# Reshaping a nanobody against a bacterial thioesterase

The starting design was a nanobody modelled against the β-strands of a thioesterase from Eubacteriales, touching it with framework residues and all three CDR loops. Every structure and outcome here came from computation, and none was measured at the bench.

Target sequence: MILTNQCWFEVQGHELDSFKHVNNSVYLNYLETVRWNFFREFSMMEDLEREKLYPVVIEVNVKYIKELKLFDKFVITSRYWIENNYIVSDHKAVCNDRKSTMMKAKVKMLLVSEDRLVYDIPPHIKEVFLAEEPIIAHRGE

Starting nanobody: EVQLVESGGGLVQAGGSLRLSCVASGIIVRYHALAWYRQPPGNERDWVATIAGGDTYYADSVKGRFTVSRDNAKNTLYLQMNSLEPEDTATYYCWDFESQIWGQGTLVTVSS

Structure prediction before any mutation:
């Protein structure tokens, strides 16, 4: 089952490179913000703390499509699912002002213990994925 | 396929209220960021409001007067417009961020 969230952003001055566009590395910061909002929105923070598990990103793939500029408003829409022990997500940034796709990404995470052992996703977290209905269009259209 | 259908437009006197609806198919509005835009006669489409996640965002010109919301059971996005002014006269469109699909629009005319 697929979970979703949407996060609103407005580009700030410290995020720009010398060409006055959002620096490529800053997109990773937006993705990190999105992941923390996901964990909070689906009430996973307390479960992770109790189980002493930490999300670790093991792979990020980013496609930079169009440049974001100062004060551009955009939404990152994200989808999350489980593949074995991985929490996998994809992300699409769509600019409000230019009404176009600015970036796409795919992220792969594991939950690890303080001892750096990989754990199965806890049942309480798995239940969150079972409780939400997937976006129908995702499944093949 | 994604389809967005606006309704609820009409003629209203200044100071009045109107509620627009945007019925969606092919997407589930609970899981999408959605926006209202408006196109005044002879002008470009201007952003009005966005709902994303549990939060709402508004253009300065409508803040405090307009409210965007959604009814997940009816798969419908709403725009409640209060204290309407003649400059609010426009065709109002809903838009889905992910699919980038527009509705066909609904005309709102505010008379003085």

Residues are numbered sequentially along each chain, without an antibody numbering scheme.

The nanobody's Trp47, Thr50 and Tyr57 gathered around the target's Trp8. In CDR3, Trp95, Phe97 and Gln100 lay against the target's Val94, with Phe97 also covering Val75 and Asn96. The nanobody's Tyr37, Trp95 and Trp102 met the target's Lys99. Backbone hydrogen bonds tied binder positions 31 and 53 to the target's Gln6, and position 98 to its Lys92.

Each mutant was built on the working design, meaning the best one so far, and compared with it.

## 1. Tyr57Asp and Phe97Leu

The binder bearing Tyr57Asp and Phe97Leu was predicted to stick to the target far worse than the starting design. Tyr57 in CDR2 had rested against the target's Trp8, and Phe97 in CDR3 against its Val75, Val94 and Asn96. The mutant could not be placed reliably, so its contacts are unknown. Removing both rings probably cost nonpolar surface, though neither mutation could be blamed alone.

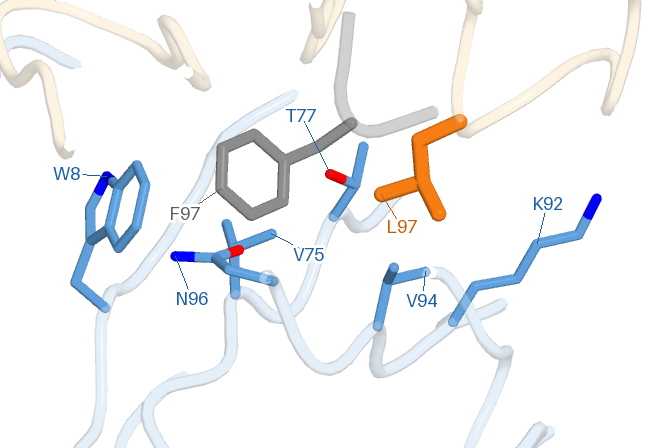
Phe97Leu near the target's Val75, Val94 and Asn96, with the old side chain gray, the new one orange and target residues blue. Only one of the repeated predictions is pictured each time, with dashes for its possible hydrogen bonds; the text follows the consensus of the predictions, so the two can differ.

## 2. Tyr31Gln and Glu98Asp

The binder was altered by Tyr31Gln and Glu98Asp, and its predicted grip tightened. In CDR1, Gln31 kept the backbone hydrogen bond to the target's Gln6 but gave up the tyrosine's contact with Glu133. In CDR3, Asp98 kept its backbone bond to the target's Lys92 and added a salt bridge to it.

Aspartate is one carbon shorter than glutamate, which may have placed its charge better, although the credit could not be divided between the mutations. Both were carried forward into the working design.

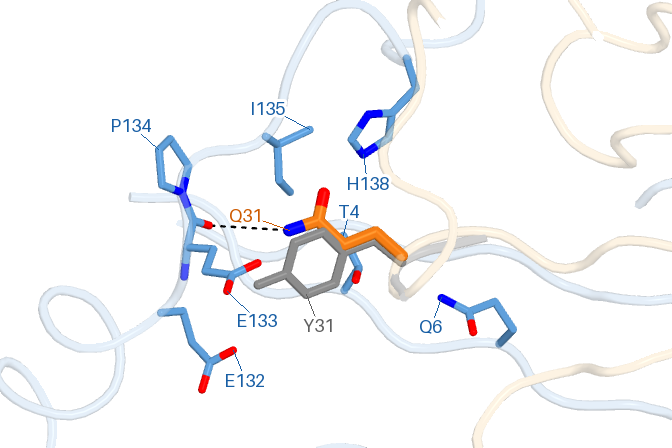
Tyr31Gln beside the target's Thr4, Gln6 and Glu133.

## 3. Gly54Asp and Gln100Glu

Placed in the working design, Gly54Asp and Gln100Glu shifted predicted binding unfavorably. Position 54 in CDR2 had no lasting target contact either way. In CDR3, Glu100 still touched the target's Ser100 and hydrogen-bonded to Thr101, now to its backbone too, but lost the glutamine's contact with Val94. A charge may have suited that nonpolar neighbor poorly, or losing glycine may have strained CDR2.

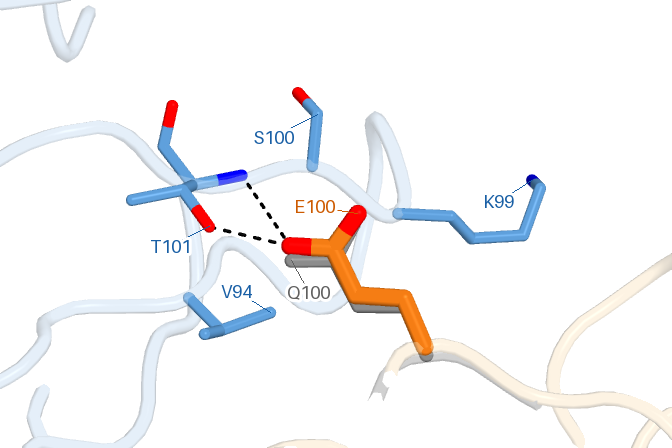
Gln100Glu among the target's Val94, Ser100 and Thr101.

## 4. Gln31Asn

With Gln31Asn, the binder was expected to hold on about as well as the working design. The shorter amide touched the target's Thr4, and the backbone bond to Gln6 survived. A salt bridge that the working design made between its Arg30 and the target's Glu133 disappeared, with no evident net cost. Gln31 stayed.

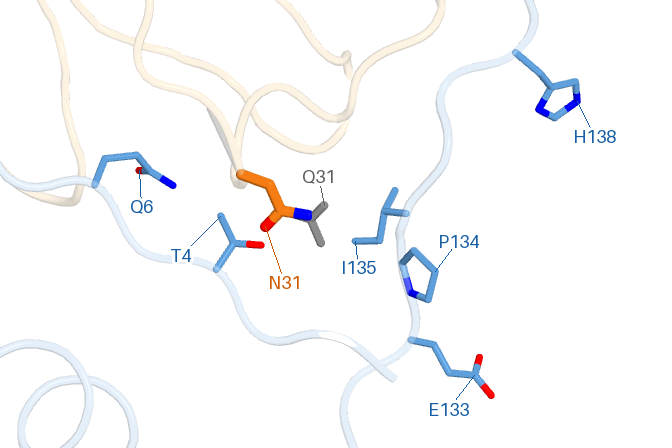
Gln31Asn near the target's Thr4, Gln6 and Glu133.

## 5. Gly26Ser

Gly26Ser was introduced into CDR1, and the modelled grip loosened greatly. Neither residue made a persistent target contact, yet the nanobody shifted. Its Ala33 left the target's Val75, Trp95 left Val94, and Arg30 lost Glu133. New contacts from the binder's Asp98 to Gln6 and Gln100 to Lys92 did not compensate.

Local contacts did not explain the result. Glycine allows backbone angles that other residues resist, so it may have been supporting the loop's shape.

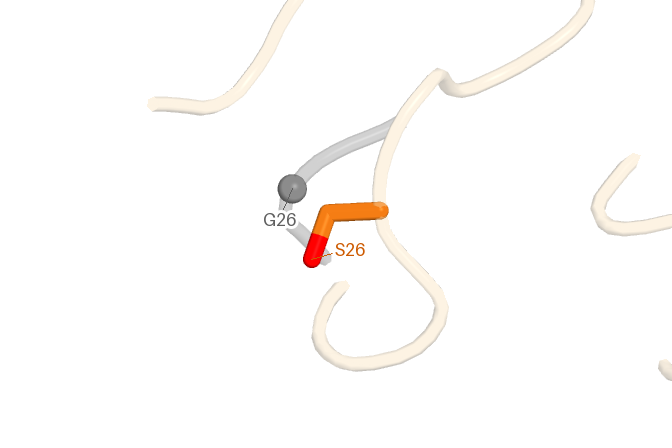
Gly26Ser, with the old binder laid onto the new pose and no target residue close enough to draw.

## 6. Gln31Ser

Putting Gln31Ser into the working design left predicted binding about where it was. Ser31 kept the backbone hydrogen bond to the target's Gln6 and added one to Thr4. With glutamine, asparagine and serine faring alike, this position seemed to contribute mainly through its backbone. The working design kept Gln31.

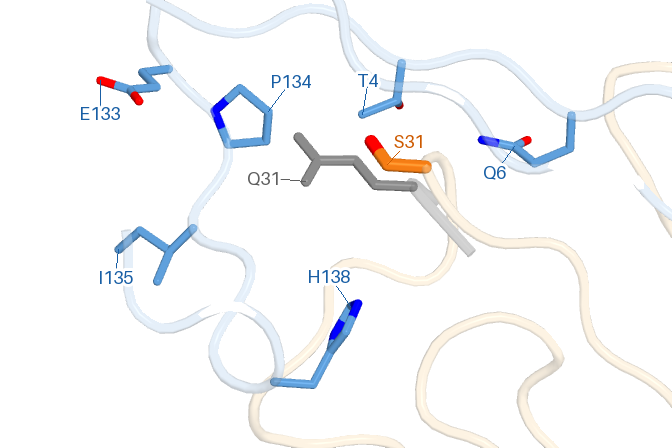
Gln31Ser next to the target's Thr4 and Gln6.

## 7. Asp98Asn

The binder carrying Asp98Asn was predicted to stick less well than the working design. Asn98 retained the backbone bond to the target's Lys92 and touched Thr77, but the salt bridge was gone. Elsewhere, the binder's Gln31 and Gln100 gained hydrogen bonds to Thr4 and Lys92, while its Arg30, Ala33 and Trp47 lost interactions with Glu133, Val75 and Asn96, respectively. Asparagine is nearly aspartate's shape without its charge, which made the missing charge a likely cause.

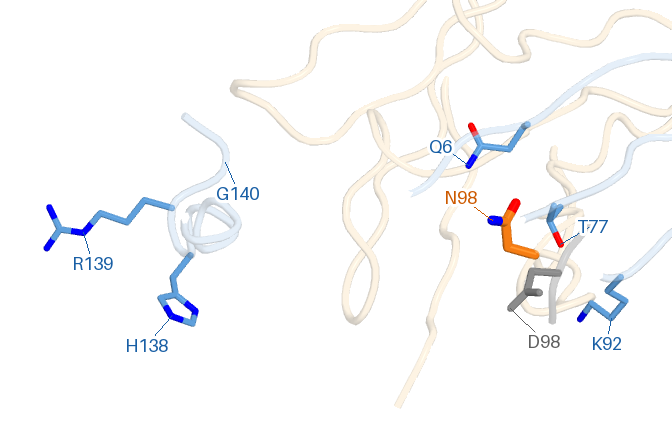
Asp98Asn near the target's Thr77 and Lys92.

## 8. Asp98Ser

The binder was given Asp98Ser, and its computed grip weakened. Like asparagine, serine touched the target's Thr77 and preserved the backbone bond to Lys92 without a salt bridge. The binder's Gln31 again gained a bond to the target's Thr4. This time no other contacts were lost, strengthening the inference that the negative charge mattered. Asp98 stayed.

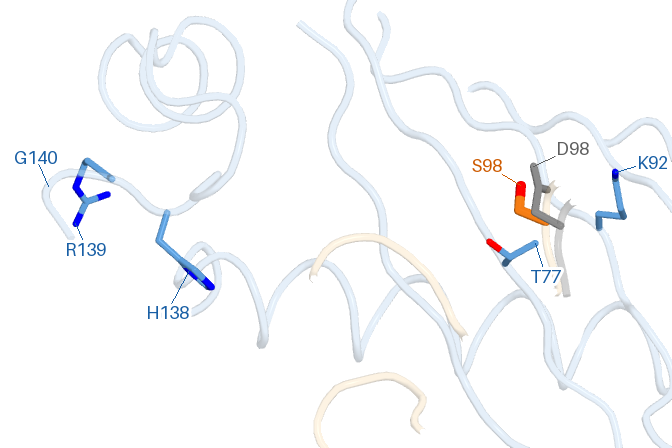
Asp98Ser beside the target's Thr77 and Lys92.

## 9. Trp95Asp and Phe97Ile

Together, Trp95Asp and Phe97Ile moved predicted binding sharply for the worse. Trp95 had lain against the target's Val94 and Lys99, and Phe97 against Val75, Val94 and Asn96. No dependable binding arrangement emerged for the mutant. Aspartate might seem a partner for lysine, but it cannot replace tryptophan's broad nonpolar face. Stripping both CDR3 rings from Val94 plausibly undid the fit.

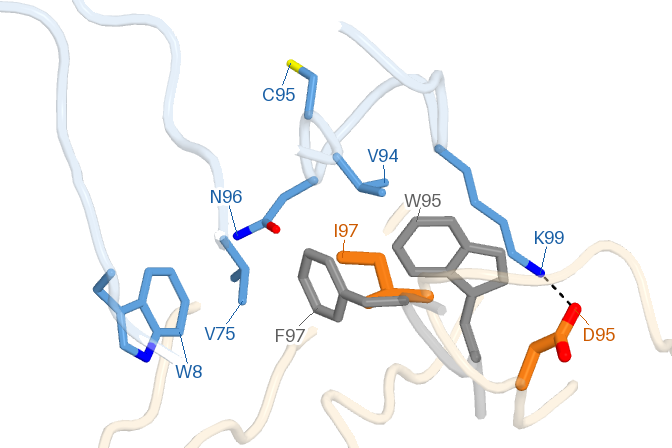
Trp95Asp and Phe97Ile around the target's Val75, Val94, Asn96 and Lys99.

## 10. Gly53Leu

The Gly53Leu binder was expected to hold the target less well than the working design. Leu53 in CDR2 kept the backbone hydrogen bond to the target's Gln6 and added contact with Gln6 and Glu41, while the binder's Arg30 lost its bridge to Glu133. Both of leucine's neighbors were polar, so its greasy side chain may have gained little while restricting the loop.

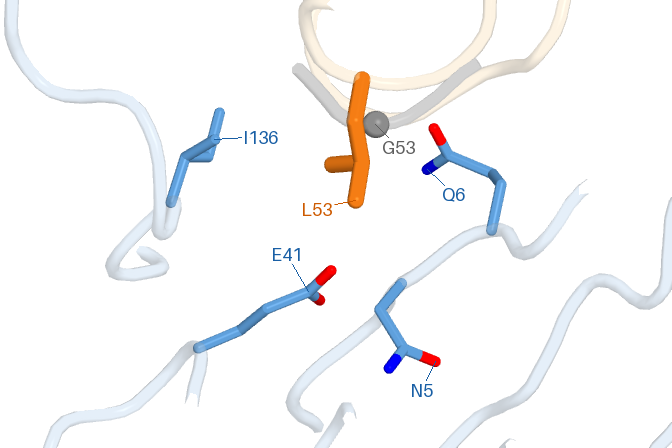
Gly53Leu between the target's Gln6 and Glu41.

## 11. Phe97Tyr

The binder was changed by Phe97Tyr, and its modelled grip became firmer. Tyr97 still covered the target's Val75, Val94 and Asn96, and now hydrogen-bonded to Asn96. Tyrosine is phenylalanine plus a hydroxyl, which seems to suit a nonpolar patch with a polar rim.

The binder's Tyr37 and Trp47 gave up their bonds to the Asn96 side chain, and Ala33 left Val75. Its Gln31 and Arg45 gained backbone bonds to the target's Thr4 and Lys99. The benefit may therefore have included a wider resettling. Tyr97 joined Gln31 and Asp98 in the working design.

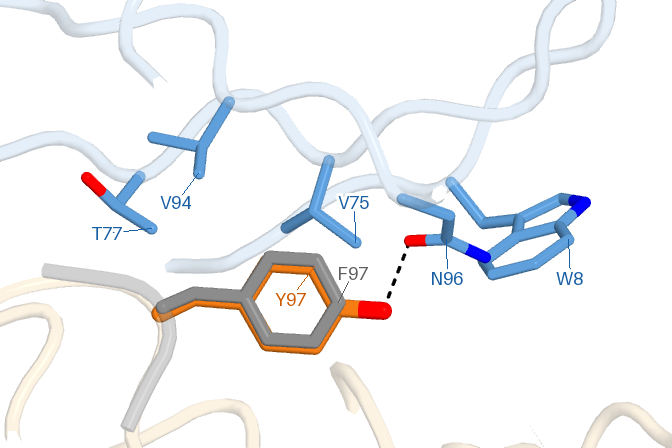
Phe97Tyr against the target's Val75, Val94 and Asn96.

## 12. Ala33Asn and Gln100Glu

Adding Ala33Asn and Gln100Glu made predicted binding far poorer. In CDR1, Asn33 kept alanine's contact with the target's Gln6, reached Val75 and hydrogen-bonded to Thr77. Glu100 kept a bond to the target's Thr101 and formed a salt bridge with Lys92, but again left Val94. The nanobody shifted, its Arg45 settling against Lys99 and its Gln31 losing Thr4.

The new polar bonds may have come at the expense of the overall fit. Glu100 had now appeared in two weaker mutants, though never alone.

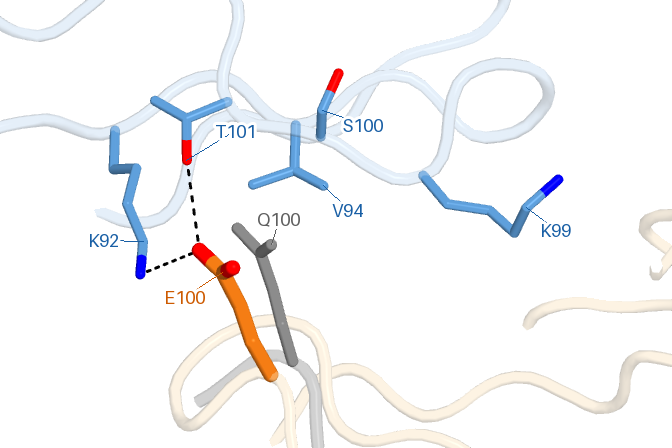
Gln100Glu near the target's Lys92, Val94 and Thr101.

## 13. Ala33Gly and Tyr97Asp

A binder with Ala33Gly and Tyr97Asp was predicted to stick far worse than the working design. Its position on the target was too uncertain to read contacts from. Glycine removed the methyl group that had touched the target's Gln6, while aspartate replaced the ring over Val75 and Val94. Burying a charge against valines is costly, making Asp97 the likelier, though unproven, cause.

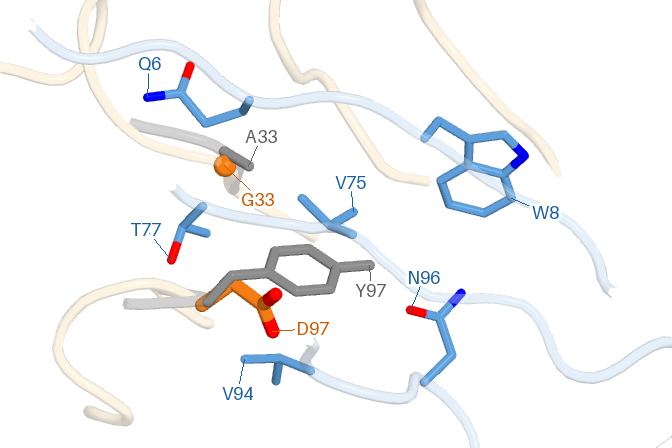
Ala33Gly and Tyr97Asp laid onto the earlier pose, near the target's Gln6, Val75, Val94 and Asn96.

## 14. Ala52Arg and Tyr97Arg

The binder received Ala52Arg and Tyr97Arg, and its computed grip slackened greatly. Ala52 in CDR2 had only grazed the target's Gln6 and Val75, whereas Tyr97 had covered both valines and bonded to Asn96. The mutant yielded no trustworthy placement. Long, charged side chains may have crowded this surface, which already carried positive charge at the target's Lys92 and Lys99.

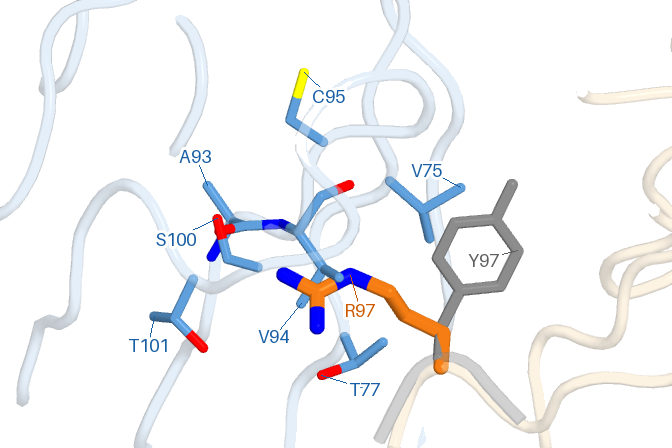
Tyr97Arg laid onto the earlier pose, by the target's Val75, Thr77 and Val94.

## 15. Arg30Asp and Gly53Arg

In the working design, Arg30Asp and Gly53Arg shifted predicted binding strongly downward. By now Arg30 in CDR1 had no regular target contact and Gly53 merely brushed the target's Gln6, so lost contacts offered little explanation. The mutant could not be positioned with confidence. As with leucine, bulk at position 53 may have disturbed CDR2, though the charge reversal at 30 could also have contributed.

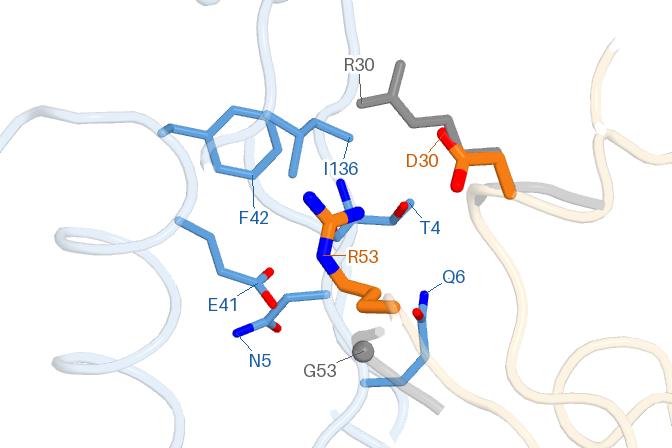
Arg30Asp and Gly53Arg laid onto the earlier pose, near the target's Thr4, Gln6 and Glu41.

## 16. Tyr57Phe and Tyr97Lys

The binder bearing Tyr57Phe and Tyr97Lys was expected to hold on far worse than the working design, and its placement remained unresolved. Phenylalanine preserved the kind of ring that had met the target's Trp8. Lysine traded the ring and hydroxyl serving the target's Val75, Val94 and Asn96 for a flexible, charged chain. That more drastic mutation was the stronger suspect, although it was not tested alone.

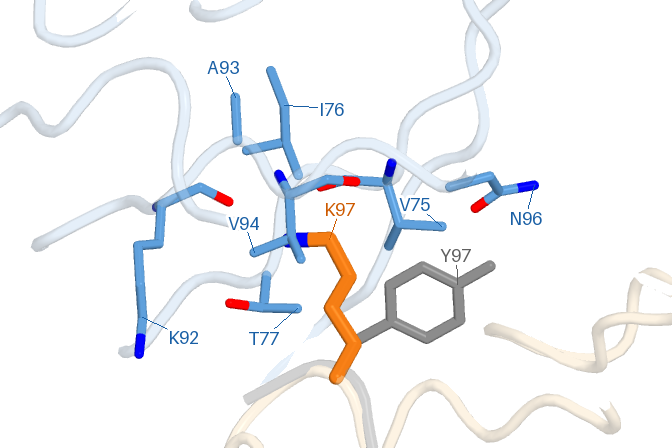
Tyr97Lys laid onto the earlier pose, among the target's Val75, Lys92, Val94 and Asn96.

## What this target wants from a binder

The best design was mutant 11, carrying Tyr31Gln, Phe97Tyr and Glu98Asp. Its interface was confidently modelled, and its predicted binding was far better than the start's.

Final nanobody: EVQLVESGGGLVQAGGSLRLSCVASGIIVRQHALAWYRQPPGNERDWVATIAGGDTYYADSVKGRFTVSRDNAKNTLYLQMNSLEPEDTATYYCWDYDSQIWGQGTLVTVSS

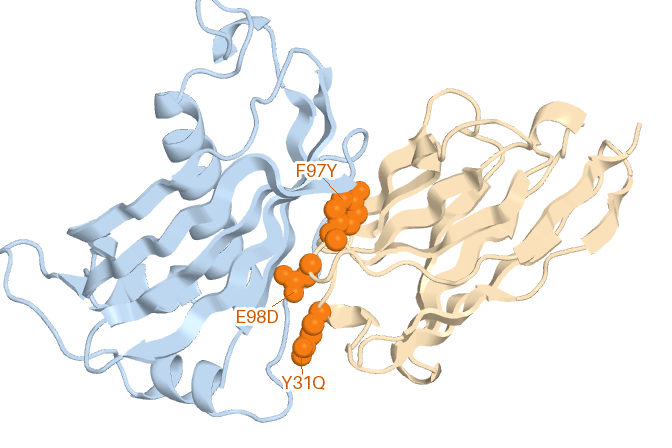
The final complex, with the target pale blue, the binder pale orange and side chains that differ from the start as orange spheres.

The predictions favor an aromatic ring at binder position 97, preferably tyrosine, to cover the target's Val75 and Val94 and bond to Asn96. Beside it, they favor aspartate at 98 to pair with the target's Lys92. Position 31 reaches the target's Gln6 through its backbone and accepts glutamine, asparagine or serine.

The best model also kept the binder's Trp47, Thr50 and Tyr57 around the target's Trp8, Trp95 and Gln100 against Val94, and Tyr37 and Trp102 against Lys99. None of these was mutated alone, so their individual importance is less certain.

The predictions argue against neutralizing Asp98 or replacing the binder's Gly26 and Gly53. From paired mutations, they also caution against charged or aliphatic residues at 97, aspartate at 57 or 95, and glutamate at 100. Extra contacts alone were a poor guide: the favored design kept rings on the target's nonpolar patches and matched polar groups to the residues at their edges.